Interviewer: The target is ecarpholin S, a basic phospholipase A2 homolog from Echis carinatus: SVVELGKMIIQETGKSPFPSYTSYGCFCGGGERGPPLDATDRCCLAHSCCYDTLPDCSPKTDRYKYKRENGEIICENSTSCKKRICECDKAVAVCLRKNLNTYNKKYTYYPNFWCKGDIEKC

The starting nanobody, numbered sequentially rather than by an antibody scheme, is: QLQLVESGGGLVQPGGSLRLSCEASGFIRNLLVMGWYRQAPGKQRELVAFIVRDGFARYADSVKGRFTISRDNAKNTVYLQMNSLRPEDTAIYYCAKLALRSWYSSDDDKEYWGKGTPVTVSS

A model of the two together, with the target as the first chain:
Amino acid sequence: SVVELGKMIIQETGKSPFPSYTSYGCFCGGGERGPPLDATDRCCLAHSCCYDTLPDCSPKTDRYKYKRENGEIICENSTSCKKRICECDKAVAVCLRKNLNTYNKKYTYYPNFWCKGDIEKC
Amino acid sequence: QLQLVESGGGLVQPGGSLRLSCEASGFIRNLLVMGWYRQAPGKQRELVAFIVRDGFARYADSVKGRFTISRDNAKNTVYLQMNSLRPEDTAIYYCAKLALRSWYSSDDDKEYWGKGTPVTVSS
């Protein structure tokens, strides 16, 4: 759920999801149009695409368990929506961490209206 | 129901200035992001500037350096100071409550618009 995702983001990046990532660029927080603005925004596009592979799951509300071993996120369930949602969330948290060096404060509150172009395809 | 009322529009010469005001009334919860759009005749509506409750503001490239957005949270009022006005700034200016994408958004996180105030920049 958004609870586990938020915890992963804090733990990986040191930034609170609100305001740092909930409205960032064109895709962080759930956008659907325009090219991603930067590497951080592309992480969020990939995350949206990851959730799109799970049409019968409820990623925003379905709670799951995970643990950390030597700093690595370990998703526990092997065959359920919970495992697949957890892997999507792990991927974005790691991606955001990898791209912290290019995080741009100008994009923190980026309105949808400025995201121009066609709906981005996965 | 949220009501947004704009004022301060009018006729001004090139190089002149105007200050637009937007007062929010009615249901005024969730006014996190407020902004100004404009629409010239025959053109698409464009977002000119926005401001977050904490004062963070951003501008369209076409007005950067000439326009300044500000807000008074105690009065639920948003302002647009427009300096160095040009004929291409001629438009109807609309105050708006902007919807941001957020995992924590309520069902009320929708865009809402005022009726607009006309601005004409002409000799």

How does it sit?

Designer: It has no reliable placement on the target. All structures and binding effects here are inferred by computation, not observed.

Interviewer: The first round makes F56Y+L98M+W103E in the binder's CDR2 and CDR3 loops. Would that raise or lower binding?

Designer: Neither, most likely. The design remains unplaced and equally poor, so the start stays the parent sequence.

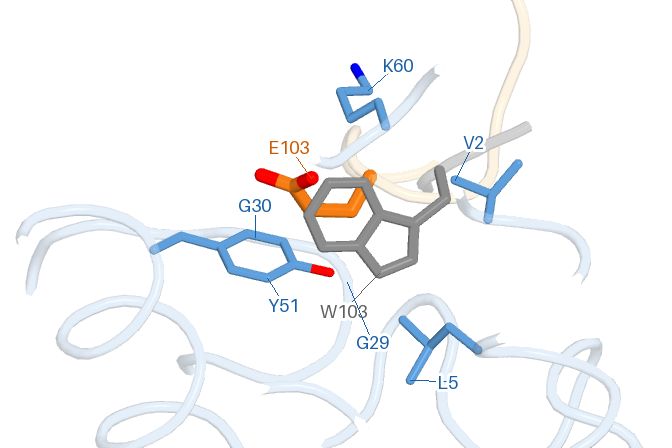
W103E is shown with target V2, L5 and K60, the old side chain gray, the new orange and target residues blue. In every panel, a dashed line is a polar contact in that particular model; the text follows the consensus of the predictions, so the two can differ.

Interviewer: Is the effect of R101K, in the still unplaced CDR3, positive, negative or null?

Designer: Positive, as predicted, and it is carried forward. K101 lies against target S23 and C26 through G30, hydrogen-bonding to N112 and the G25 and Y110 backbones. Its amine plausibly suits the backbone oxygens there.

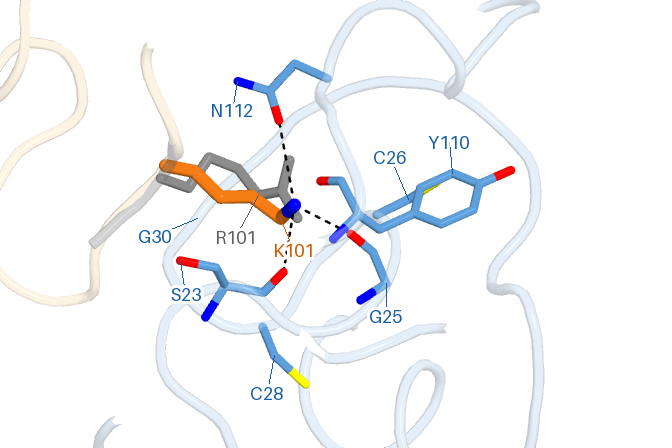
R101K is shown with target G25, Y110 and N112.

Interviewer: Binder V52, in CDR2, touches target Y109, and Y104, in CDR3, touches target V2. After V52A+K101R+Y104F, does binding go down?

Designer: No, predicted binding rises, making this the parent sequence. A52 still meets Y109, R101 bonds into the same loops, and F104 reaches target V2, G6, P17 and T22. Binder D54 also gains a hydrogen bond to Y109. No single edit can be credited from this round.

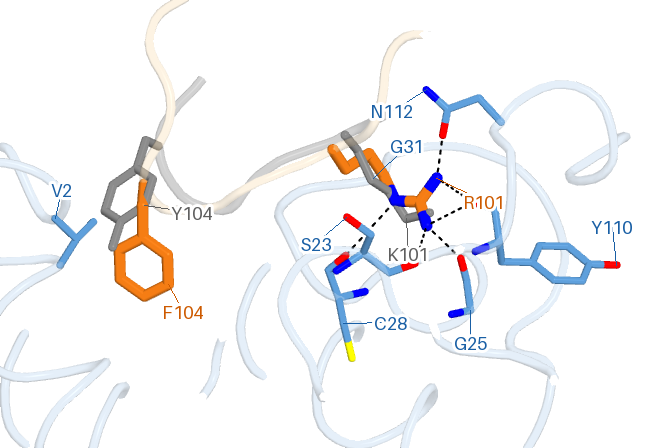
K101R+Y104F is shown with target V2, S23 and N112.

Interviewer: Binder F50, in CDR2, rests on target Y109, P111 and W114, while S102, in CDR3, hydrogen-bonds to target T22 and G29. Would F50I+R101Y+S102T raise or lower binding?

Designer: Lower it, the prediction says. I50 loses W114, Y101 loses arginine's bonds to the target backbone, and T102 loses T22. Any of these could contribute.

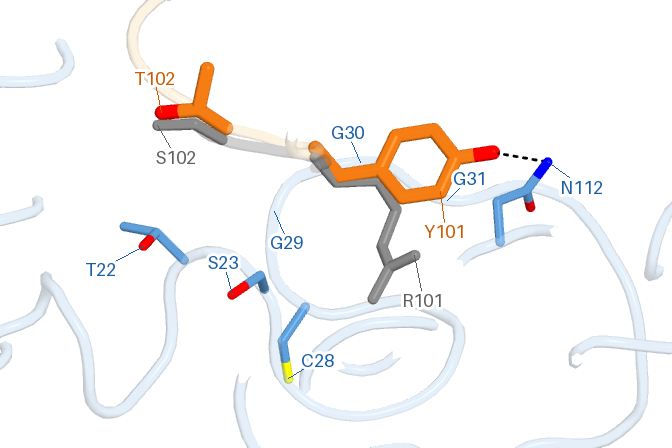
R101Y+S102T is shown with target T22, G29 and N112.

Interviewer: F104R replaces the ring lying against target V2, G6, P17 and T22. Is the effect positive, negative or null?

Designer: Strongly negative in the model, with no dependable placement. A charge probably suits this largely nonpolar patch badly.

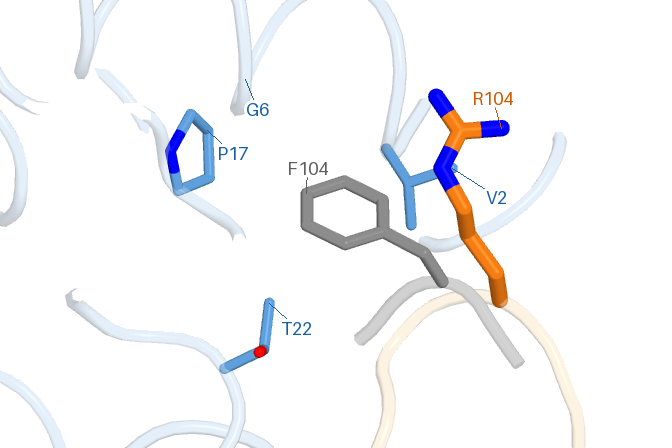
F104R is shown with target V2, G6, P17 and T22.

Interviewer: Binder L100, in CDR3, touches target S23 and Y109. After L100I+R101K+F104W, does binding fall?

Designer: No, it is predicted to stay about level, so the parent sequence stands. I100 only grazes the target, K101 keeps its loop site, and W104 shifts to target F18 and T22. Binder W103 loses some packing, perhaps offset by a backbone bond from binder A99 to target N112.

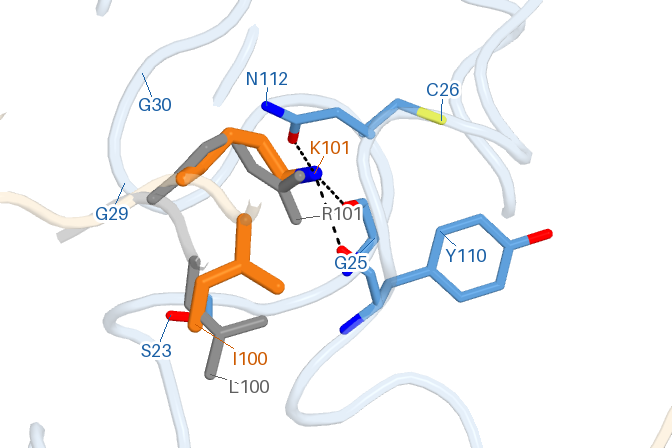
L100I+R101K is shown with target S23, Y110 and N112.

Interviewer: Binder L98 just brushes target P111. Would L98V+S102T+F104V strengthen or weaken binding?

Designer: It is expected to weaken it. V98 remains marginal, T102 loses the bonds to target T22 and G29, and V104 reaches only V2. The losses at 102 and 104 are plausible causes, though neither is isolated.

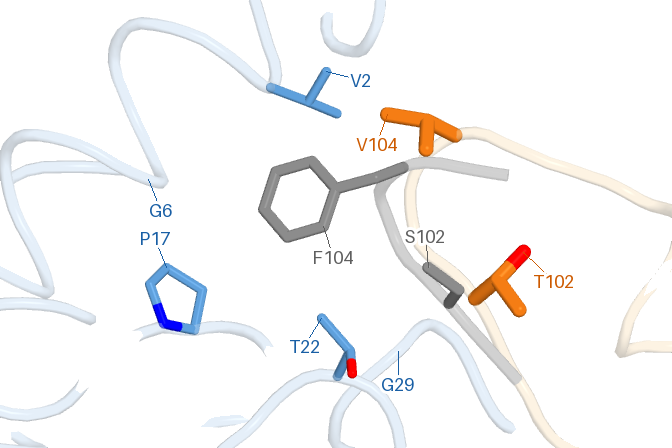
S102T+F104V is shown with target V2, P17, T22 and G29.

Interviewer: Binder W103 nestles among target L5, I9, Y21, T22, C28, G29 and C44. Is W103H positive, negative or null for affinity?

Designer: Sharply negative, by prediction, and the placement becomes uncertain. Histidine is probably too small and polar for this hydrophobic pocket.

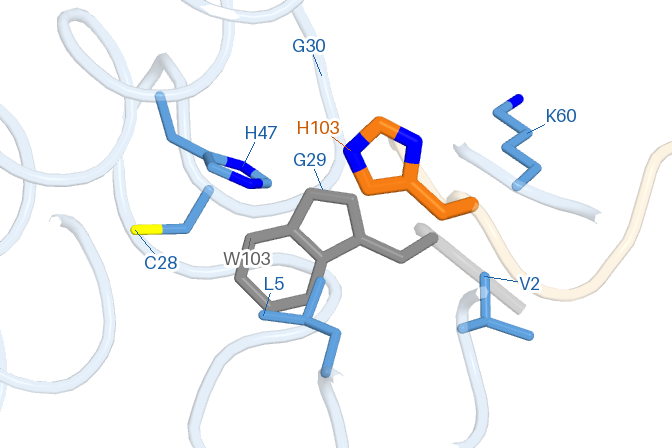
W103H is shown with target L5, C28 and H47.

Interviewer: In CDR2, D54 hydrogen-bonds to target Y109, and R58 leans on target K106 and W114. After D54M+R58V+S102L, does binding drop?

Designer: Yes, modelled binding drops steeply, leaving no trustworthy contacts. All three edits remove side chains that can hydrogen-bond, but their effects cannot be separated.

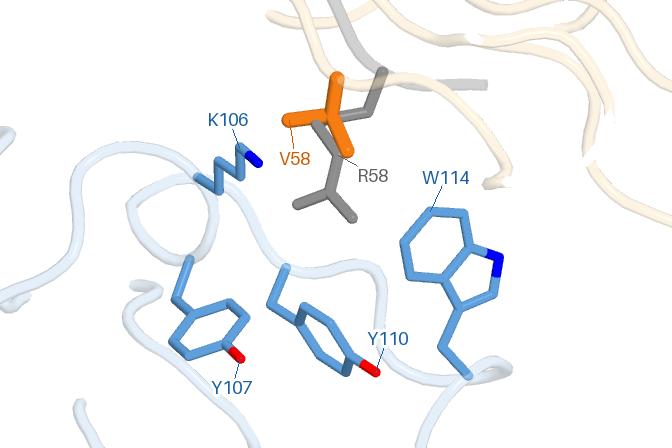
R58V is shown with target K106 and W114.

Interviewer: F50Q replaces the ring on target Y109, P111 and W114. Would that raise or lower binding?

Designer: Neither; predicted binding is about unchanged, and F50 stays. Q50 still meets P111 and W114 and bonds to the Y109 backbone, while binder Y37 bonds to W114. New polar contacts may balance the packing lost by binder L47 and F56.

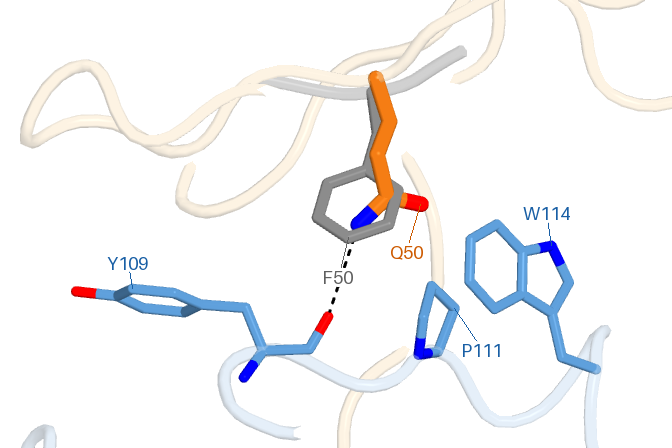
F50Q is shown with target Y109, P111 and W114.

Interviewer: A52F+D54V+W103M changes two neighbors of target Y109 and the pocket tryptophan. Is the effect positive, negative or null?

Designer: The computed effect is heavily negative, with no settled binding position. Losing tryptophan may be enough, though crowding or a lost bond at Y109 could also matter.

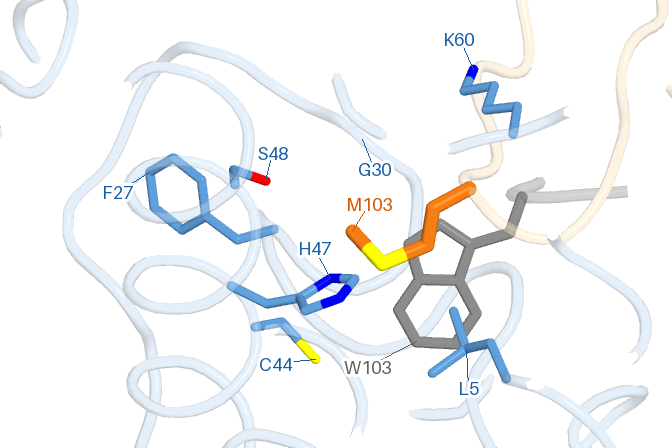
W103M is shown with target L5, C44 and H47.

Interviewer: Binder R101 bonds to target N112 and the S23, G25, C28 and Y110 backbones. After R101K alone, does binding go down?

Designer: No, it is predicted to rise, and lysine enters the parent sequence. K101 keeps the G25, Y110 and N112 bonds and adds contact with target F27 and G31. The backbones of binder K101 and A99 now bond to N112 too. The slimmer side chain may let CDR3 settle more snugly.

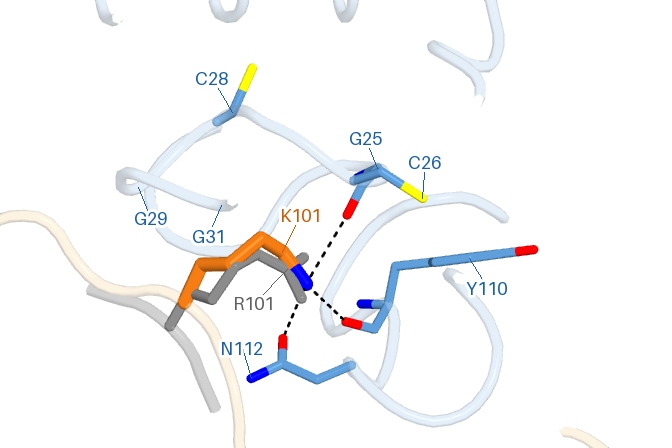
R101K is shown with target G25, G31, Y110 and N112.

Interviewer: Binder L100 now sits against target S23, Y109 and P111. Would L100H raise or lower binding?

Designer: Lower it greatly, in the prediction, and no reliable arrangement emerges. A flat, polar ring may fit poorly where leucine makes nonpolar contact.

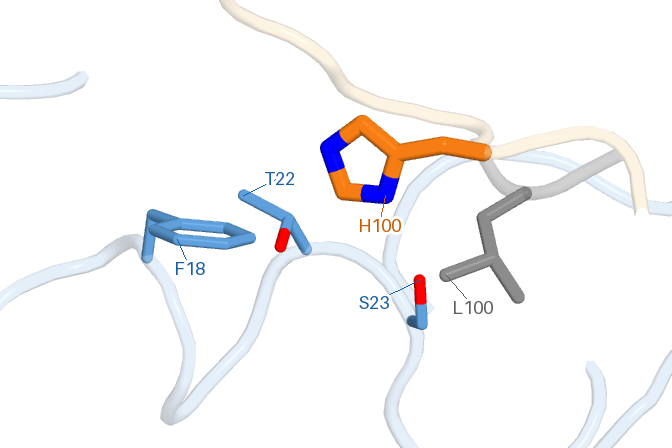
L100H is shown with target F18, T22 and S23, the old binder overlaid on the new pose.

Interviewer: Binder F104 touches target V2, P17 and T22. Is restoring tyrosine with F104Y positive, negative or null?

Designer: Negative for predicted affinity. Y104 retains only V2, suggesting the hydroxyl keeps the ring from lying across the patch. That supports a role for Y104F in the earlier combined gain.

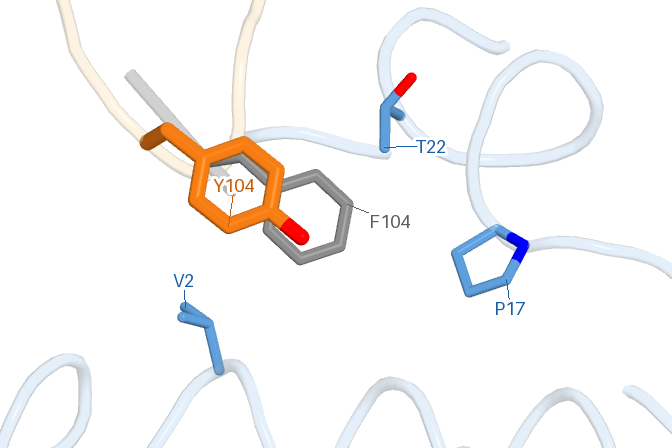
F104Y is shown with target V2, P17 and T22.

Interviewer: Binder S102 bonds to target T22 and, backbone to backbone, G29. After S102Q, does binding fall?

Designer: Yes, it is expected to. Q102 loses both bonds and merely skims the surface, probably because a longer side chain lacks room.

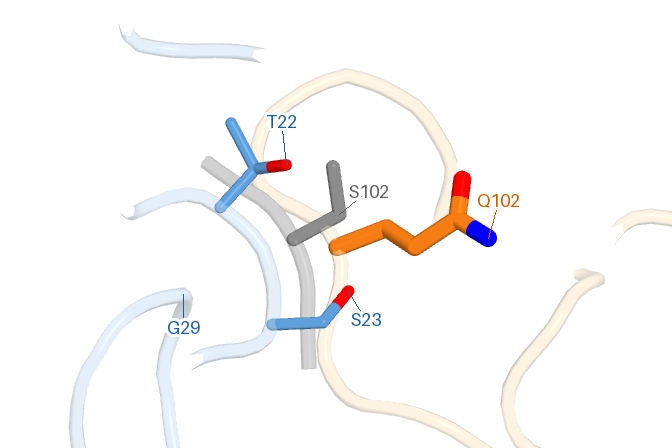
S102Q is shown with target T22, S23 and G29.

Interviewer: Binder F56 lies against target K106 and Y109. Would F56E strengthen or weaken binding?

Designer: Weaken it, according to the model. E56 hardly reaches K106, despite their opposite charges, and binder L32, F50 and D54 lose interactions with Y109. The ring seems to support that whole cluster.

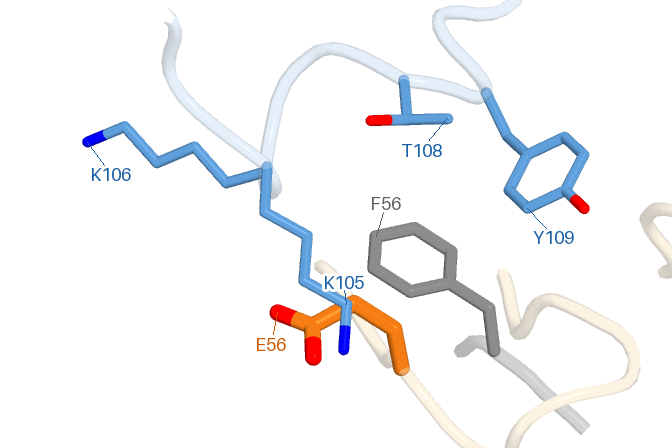
F56E is shown with target K106 and Y109.

Interviewer: S102K again replaces the serine bonded to target T22 and G29. Is its effect positive, negative or null?

Designer: Very negative, as computed, with no credible placement. Bulk is the likely problem, as with glutamine, and charge may add to it.

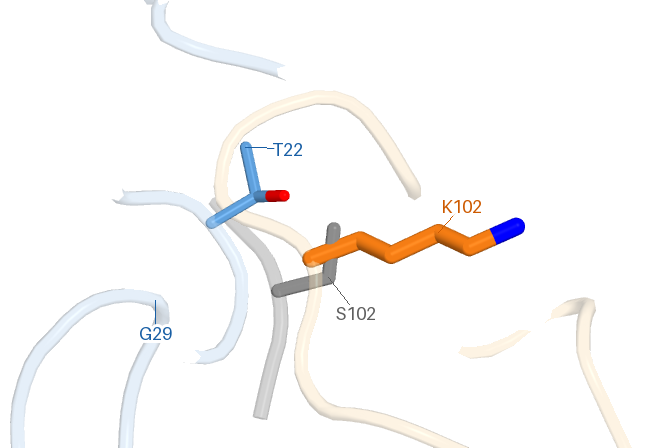
S102K is shown with target T22 and G29.

Interviewer: Which design comes out best?

Designer: The one carrying V52A+R101K+Y104F: QLQLVESGGGLVQPGGSLRLSCEASGFIRNLLVMGWYRQAPGKQRELVAFIARDGFARYADSVKGRFTISRDNAKNTVYLQMNSLRPEDTAIYYCAKLALKSWFSSDDDKEYWGKGTPVTVSS

It is predicted to bind far better than the start, with moderate confidence in its interface.

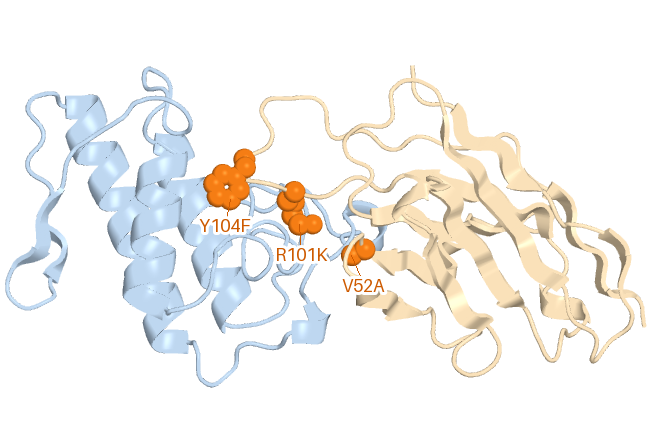
The final complex has the target in pale blue, the binder in pale orange and the V52A+R101K+Y104F side chains as orange spheres.

Interviewer: What does this target want from a binder?

Designer: The predictions favor a closely fitted CDR3: leucine at 100, lysine rather than arginine at 101 among the target's backbone oxygens, a small hydrogen-bonding serine at 102, tryptophan at 103 in the hydrophobic pocket, and phenylalanine at 104 across target V2 and P17.

They also favor surrounding target Y109 with binder L32, V33, F50, A52, D54 and an aromatic F56, while framework Y37 and L47 cover target F113. Position 50 tolerates glutamine, and the contribution of A52 is never isolated. They argue against enlarging 102, placing histidine at 100 or 103, adding a hydroxyl or positive charge at 104, and trading the ring at 56 for an acid.